The target was the putative acyl-CoA thioesterase YneP from Bacillales.

Target sequence: MLTTESKLRVRYSETDQMSIVHHSEYVKWFEVGRTDYIRELDQTYADIEKAGFYLPVINVNVSYKSPAKYDEFIIIKSSIAEYNGVRIKFFYQAVRESDGEVLAEGSSEHCWTTTAMRPVKLSKAWPELHHILLKNMEE

Starting nanobody (VHH), numbered sequentially along the chain: QVQLVESGGGLVQAGGSLRLSCAASGFTVSNYDSYWYRQAPGKEREWVAAIFSDGGSTEYADSVKGRFTISRDNAKNTVYLQMNSLKPEDTAVYYCYVDLDDKYWGQGTQVTVSA

Modelled complex:
């Protein structure tokens, strides 16, 4: 199973007056993790669109454990949690680099679609990517 | 000629069931991906369920998962939508769509769920 790590530095604009990261920033950090994961599969969102597909977000869940503060380094660990050929679910952990503390965990669920937003089954529509996704989930 | 003929719509009380049918002619429906969509008044048409040509695997919109079942009878060349535990929010015109060449739609069948 492939797990990617994305290193981020907390920016001032992401924090409140007490230097605490606003909870909404974790969704953006998970997006960074997801895009880095997809790059590890030799794909980008632009490549996916060029191939005729979208991967819209259906939902995002975040569980907040501990606050992050300005100028800390955060590691976003990303992996595929579930994939059935049409839907894919990612799992994320946000970890403080300095002490390894898990700050948040979360997931996002997506559906493979055409550019007209019609759900598709990748095993038929894009067999090569389908097999890559299965392989990186099984190991 | 390619035709999709929908039937089975009607008025039903909340908690009830309906079965929609989409009879296809002019082509073999199992060779293509088939979909049910719906459109409520004042809303955009939304996808509800899919049955794929890969041997009949299925997918559902989250709003209907567990309540609706899409199926196909290859001998009758017909796609079905079994709708259980209906809610007023399910009130819409339901459309059959088959991904054959360029966008074949049925004419729609009205489903009305009363409180």
């Amino acid at each position: 199973m492939l797990t990617t790590e994305s290193k981020l530095r907390v920016r001032y604009s992401e924090t409140d007056q007490m230097s605490i990261v606003h909870h909404s920033e974790y969704v953006k950090w998970f997006e960074v993790g997801r895009t880095d994961y997809i790059r590890e599969l030799d794909q980008t969102y632009a490549d996916i669109e060029k191939a005729g597909f979208y991967l819209p977000v259906i939902n995002v869940n975040v569980s907040y454990k501990s606050p992050a503060k300005y100028d800390e380094f955060i590691i976003i660990k990303s992996s595929i949690a579930e994939y059935n050929g049409v839907r894919i679910k990612f799992f994320y952990q946000a970890v403080r680099e300095s002490d390894g503390e898990v700050l948040a965990e979360g997931s996002s669920e997506h559906c493979w679609t055409t550019t007209a937003m019609r759900p598709v089954k990748l095993s038929k529509a894009w067999p090569e990517l389908h097999h890559i996704l299965l392989k990186n989930m099984e190991e | 000629q390619v035709q999709l003929v929908e039937s089975g719509g009607g008025l039903v009380q909340a908690g009830g069931s309906l079965r929609l049918s989409c009879a296809a002619s002019g082509f073999t429906v199992s060779n293509y991906d088939s979909y049910w969509y719906r459109q409520a008044p004042g809303k955009e048409r939304e996808w509800v369920a899919a049955i794929f040509s890969d041997g009949g695997s299925t997918e559902y919109a989250d709003s209907v998962k567990g309540r609706f079942t899409i199926s196909r009878d290859n001998a009758k060349n017909t796609v079905y939508l079994q709708m259980n535990s209906l809610k007023p929010e399910d009130t819409a015109v339901y459309y059959c769509y088959v991904d054959l060449d360029d966008k074949y739609w049925g004419q729609g069948t009205q489903v009305t769920v009363s409180a």

All structures and binding outcomes here were computed, not measured.

Applied to the starting nanobody, which served as the first template, S57D/E59Q was predicted to disfavor binding. In the binder's CDR2, S57 had hydrogen-bonded to target K121, while E59 had hydrogen-bonded to target N84, rested against V86 and formed a salt bridge with R87. The mutant could not be placed reliably on the target. Losing the charge that paired with R87 was a plausible cause, but the effects of the two mutations could not be separated.

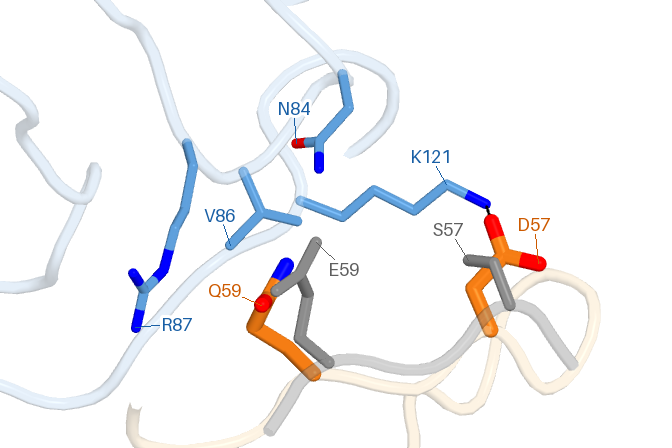
E59Q and S57D are shown with the old side chains in gray, the new ones in orange and target N84, V86, R87 and K121 in blue. Here and below, any dashes link polar atoms that lie close in one sampled model; the description keeps to bonds found in a majority of the models.

Introduced into the unchanged template, L100G produced a predicted loss in binding. L100, in the binder's CDR3, had made no consistent contact with the target, and the mutant had no dependable pose, so the contacts did not explain the result.

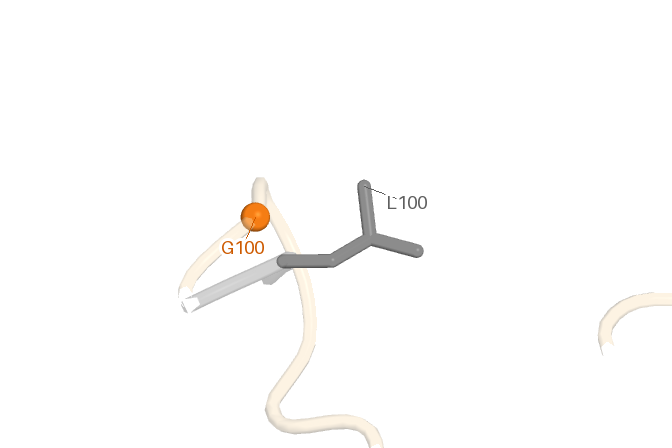
L100G is shown with no target residue close enough to be drawn.

Our model estimated that Y35R diminished binding. In the binder's CDR1, Y35 had lain against target R118 and P119 and hydrogen-bonded to the P119 backbone. The mutant's placement was uncertain, but arginine probably suited this spot poorly because it removed the ring and brought a positive charge beside target R118.

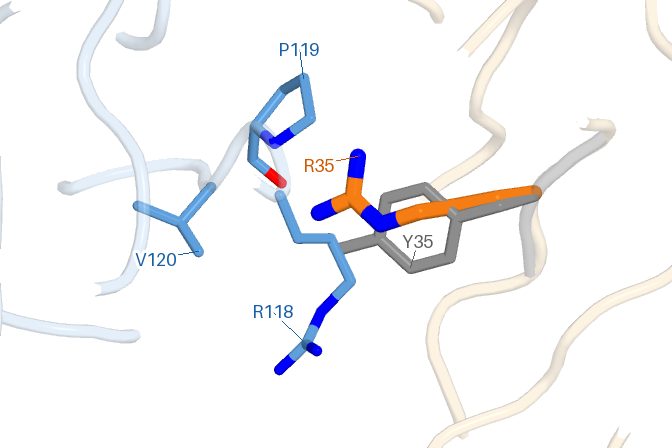
Y35R is laid onto the earlier design's pose, beside target R118, P119 and V120.

With Y32S/K103F in place, the binder was predicted to underperform the template. Neither its CDR1 residue Y32 nor its CDR3 residue K103 had engaged the target consistently, and no reliable complex emerged for the mutant. The contacts gave no reason for the loss, and neither mutation could be singled out.

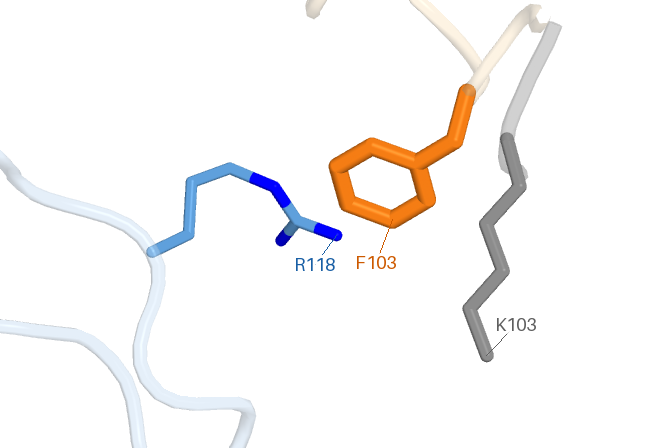
K103F is shown with target R118.

Applied to the template, Y35D disfavored binding in the prediction. The tyrosine's contacts with target R118 and P119 gave way to an unresolved pose. Aspartate could in principle have paired with R118, yet both charges had now fared poorly at binder position 35. This suggested that the site depended on tyrosine's broad ring and its reach to the target backbone.

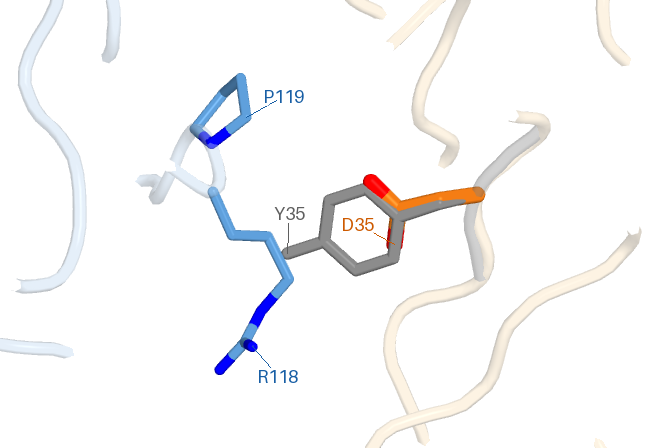
Y35D is laid onto the earlier design's pose, beside target R118 and P119.

Introduced into the template, E59L produced a computed loss in binding. Leucine could offer a nonpolar surface to target V86, but it could not reproduce glutamate's hydrogen bond to N84 or salt bridge with R87, and the design found no convincing pose. Together with the design containing E59Q, this pointed to a need for the carboxylate at binder position 59.

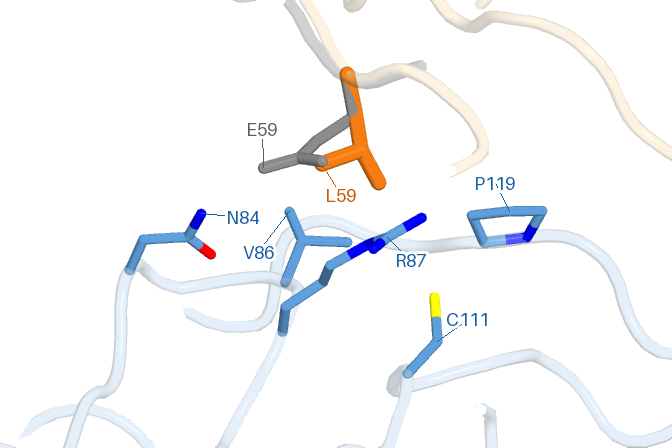
E59L is shown with target N84, V86, R87, C111 and P119.

Our model estimated that S57Q greatly boosted binding. Like serine, glutamine hydrogen-bonded to target K121, but it also packed against that lysine and hydrogen-bonded to the backbone of target N84. Its greater length apparently let it span the two. Elsewhere, binder F52 gained contact with target P119, and backbone hydrogen bonds linked binder N31 to target K124 and binder D54 to target K121. Binder D62 no longer sat near the like charge of target E109, while binder Y97 lost its hydrogen bond to target R118. This design became the template.

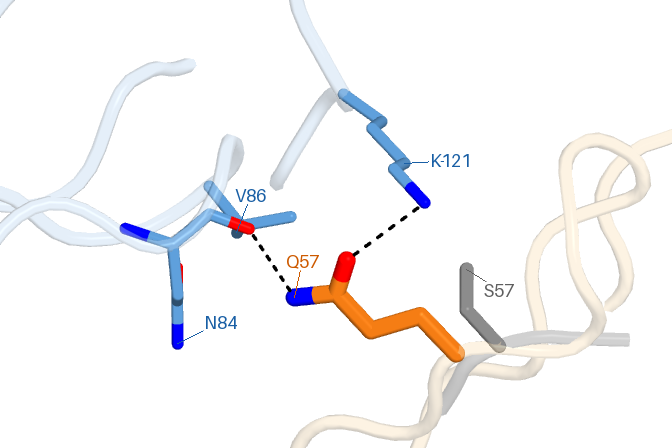
S57Q is shown with target N84, V86 and K121.

With F52N in place, the binder fell far below the new template in predicted binding. Its CDR2 residue F52 had covered target V86, P119, V120 and K121, and the asparagine variant could not be positioned with confidence. A small polar amide was probably a poor substitute for a ring on this largely nonpolar patch.

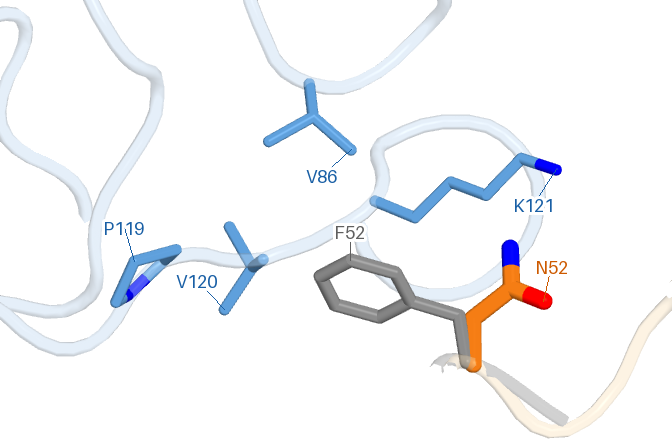
F52N is laid onto the earlier design's pose, beside target V86, P119, V120 and K121.

Applied to the template, Q57K was predicted to disfavor binding strongly. Glutamine had linked the target's N84 backbone and K121, whereas lysine yielded no trustworthy pose. Length alone therefore seemed insufficient. A lysine side chain cannot both donate and accept hydrogen bonds as an amide does, and its charge may have repelled target K121.

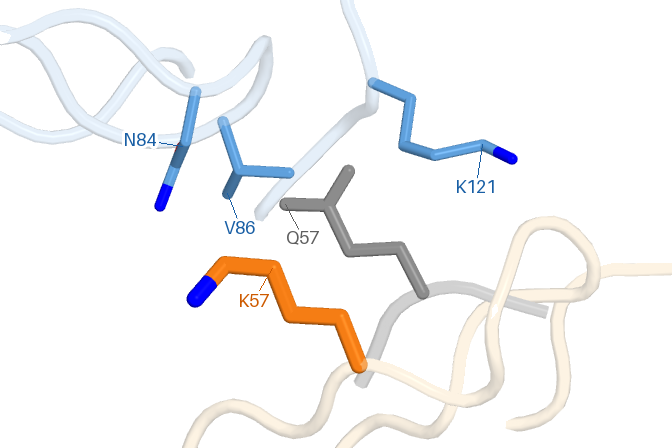
Q57K is shown with target N84, V86 and K121.

Introduced into the template, S53N/G55D produced a predicted gain in binding. In the binder's CDR2, N53 kept serine's hydrogen bond to target K124, and D55 formed a salt bridge with target K121 where glycine had made no lasting contact. Binder D33 also gained a salt bridge with target K124, and binder Y97 recovered its hydrogen bond to target R118. The backbone hydrogen bonds from binder N31 and D54 were lost, as was a hydrogen bond from D54 to target S123. Better charge pairing with the target's lysines probably outweighed those losses, although neither mutation was tested alone. Both were carried forward.

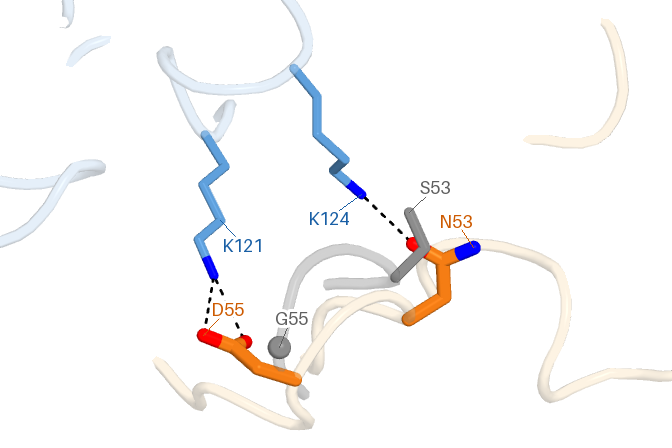
S53N and G55D are shown with target K121 and K124.

Our model estimated that Y32A/F52W/Y97F/K103D boosted binding. Binder W52 laid a larger ring system over the same target residues as phenylalanine: V86, P119, V120 and K121. In CDR3, F97 stayed against target R118 without tyrosine's hydrogen bond, and D103 formed a salt bridge with R118 where lysine had made no regular contact. Binder position 32 still had no consistent partner. The larger ring and the charge reversal were both plausible contributors, but neither was isolated. All four mutations entered the template.

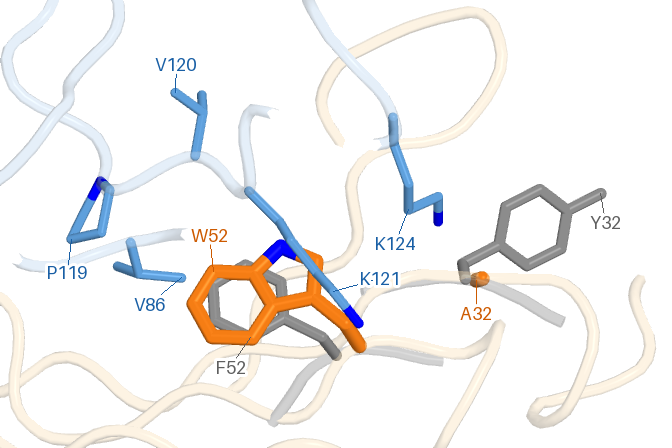
F52W and Y32A are shown with target V86, P119, V120, K121 and K124.

With Q57W/E59Y in place, the binder was predicted to underperform the template by a wide margin. Its Q57 and E59 had together engaged target N84, V86, R87 and K121, and the mutant had no well-defined pose. Bulky aromatics probably disrupted this polar network and its charge pairing, though the share of each mutation was unknown.

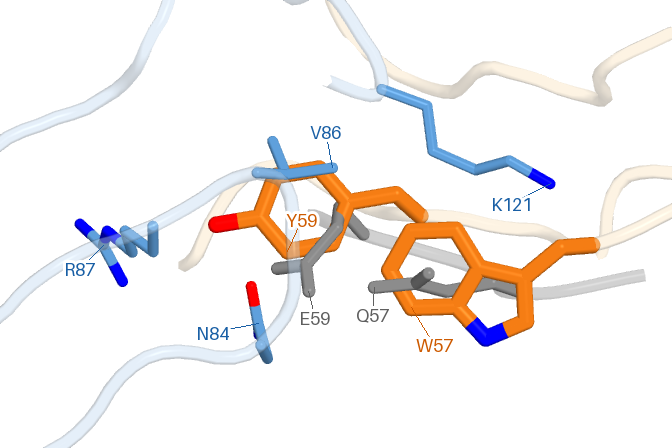
E59Y and Q57W are shown with target N84, V86, R87 and K121.

Applied to the template, Y35F/D54N/F97L/D99P disfavored modelled binding. Binder F35 still lay against target R118 but lost both the packing and the backbone hydrogen bond with P119. Binder N54 stayed against target K124 without aspartate's salt bridge to K121. In CDR3, L97 only grazed target R118, where the ring had packed, and P99 replaced a salt bridge to that arginine with simple packing. The loss may have reflected any or all of these changes.

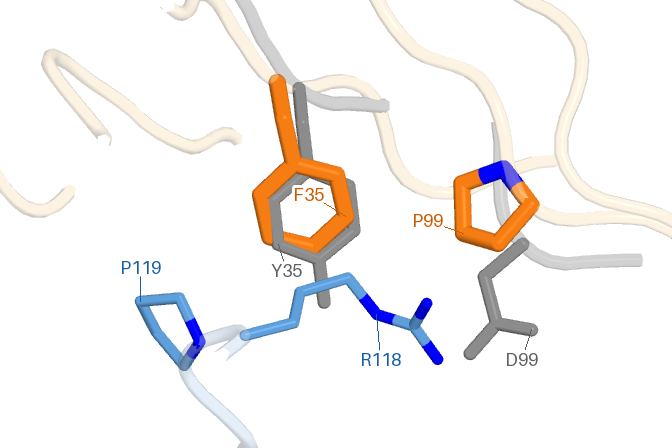
Y35F and D99P are shown with target R118 and P119.

Introduced into the current template, L100G produced no net change in predicted binding and was not kept. Neither leucine nor glycine held a contact with the target. The same mutation had set back the starting nanobody, so its effect appeared to depend on the surrounding sequence in a way the contacts did not reveal.

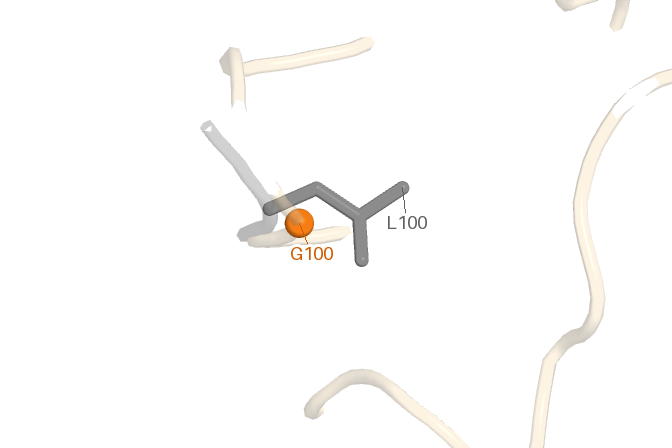
L100G is shown in close-up, with no target residue near enough to appear.

Our model estimated that N31D/L100G left binding about the same, and the template stood. Binder positions 31, in CDR1, and 100 had no stable target contact before or after. An added negative charge seemed to offer little without a partner, even at this positively charged site.

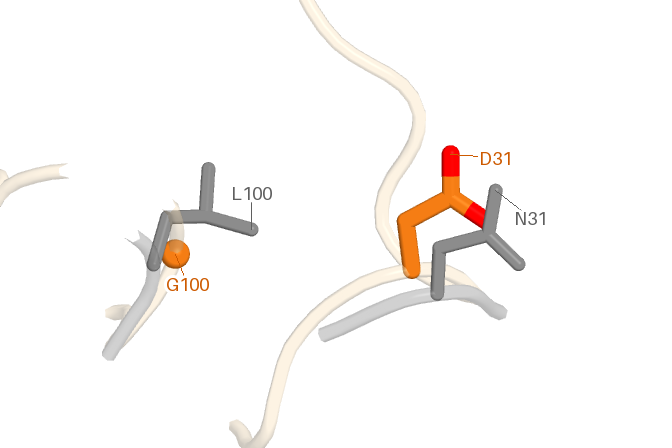
N31D and L100G are shown with no target residue close enough to be drawn.

With N31D/D99A in place, the binder roughly matched the template in predicted binding. Its D31 again found no partner, and A99 only brushed target R118, with which aspartate had formed a salt bridge. Binder D103 also lost its salt bridge to R118, while binder Y35 gained a hydrogen bond to it. Either that bond compensated, or the CDR3 salt bridges had contributed little. Neither mutation was kept.

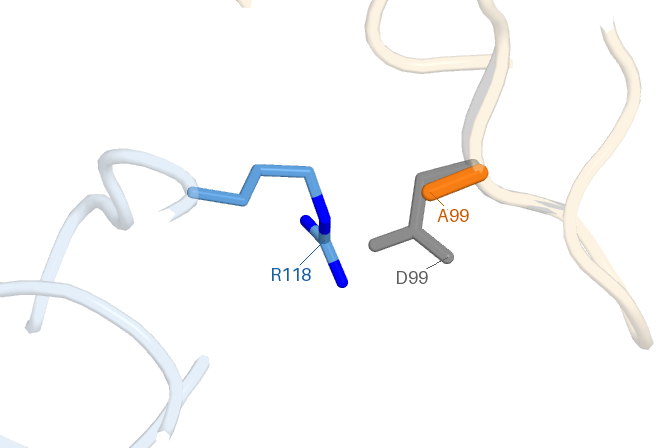
D99A is shown with target R118.

The best design overall carried Y32A/F52W/S53N/G55D/S57Q/Y97F/K103D. It was predicted to bind far better than the starting nanobody, with moderate confidence in the modelled interface.

Final sequence: QVQLVESGGGLVQAGGSLRLSCAASGFTVSNADSYWYRQAPGKEREWVAAIWNDDGQTEYADSVKGRFTISRDNAKNTVYLQMNSLKPEDTAVYYCFVDLDDDYWGQGTQVTVSA

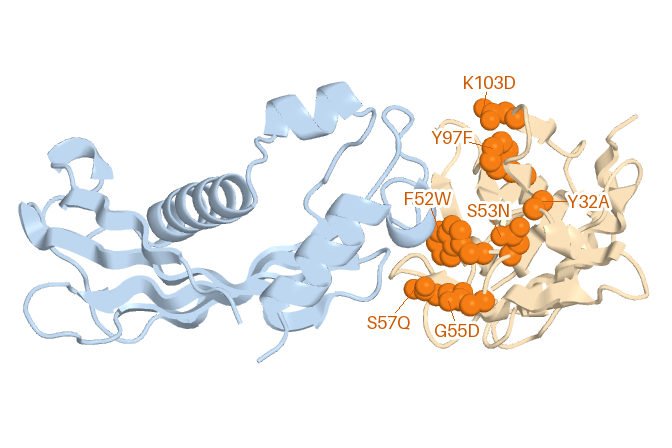
The whole final complex is shown with the target in pale blue, the binder in pale orange and the side chains that differ from the start as orange spheres.

The predictions favored a binder that covered the target's V86 and R118 to K121 loop residues with aromatic rings and surrounded them with polar and acidic groups. Binder position 52 suited phenylalanine or tryptophan, with framework W47 also resting on target P119. Position 35 did best as tyrosine, whose ring and hydroxyl could supply both packing and a hydrogen bond to the target backbone. Glutamine at binder position 57, bridging target N84 and K121, gave the only predicted gain traced to a single mutation. Position 59 did best as glutamate, facing target N84 and R87, and framework Y60 and D62 also engaged that arginine.

Around this core, the predictions favored acids placed directly against the target's lysines, with binder D54 and D55 at K121 and binder D33 at K124, where binder N53 added a hydrogen bond. Target R118 was met by an aromatic ring at binder position 97 and by acids at 99 and 103, although those salt bridges appeared dispensable. None of these outer positions was tested alone. The predictions argued against either charge at binder position 35, a small polar residue at 52, lysine at 57 and removal of the carboxylate at 59, as well as against aromatics placed together at 57 and 59.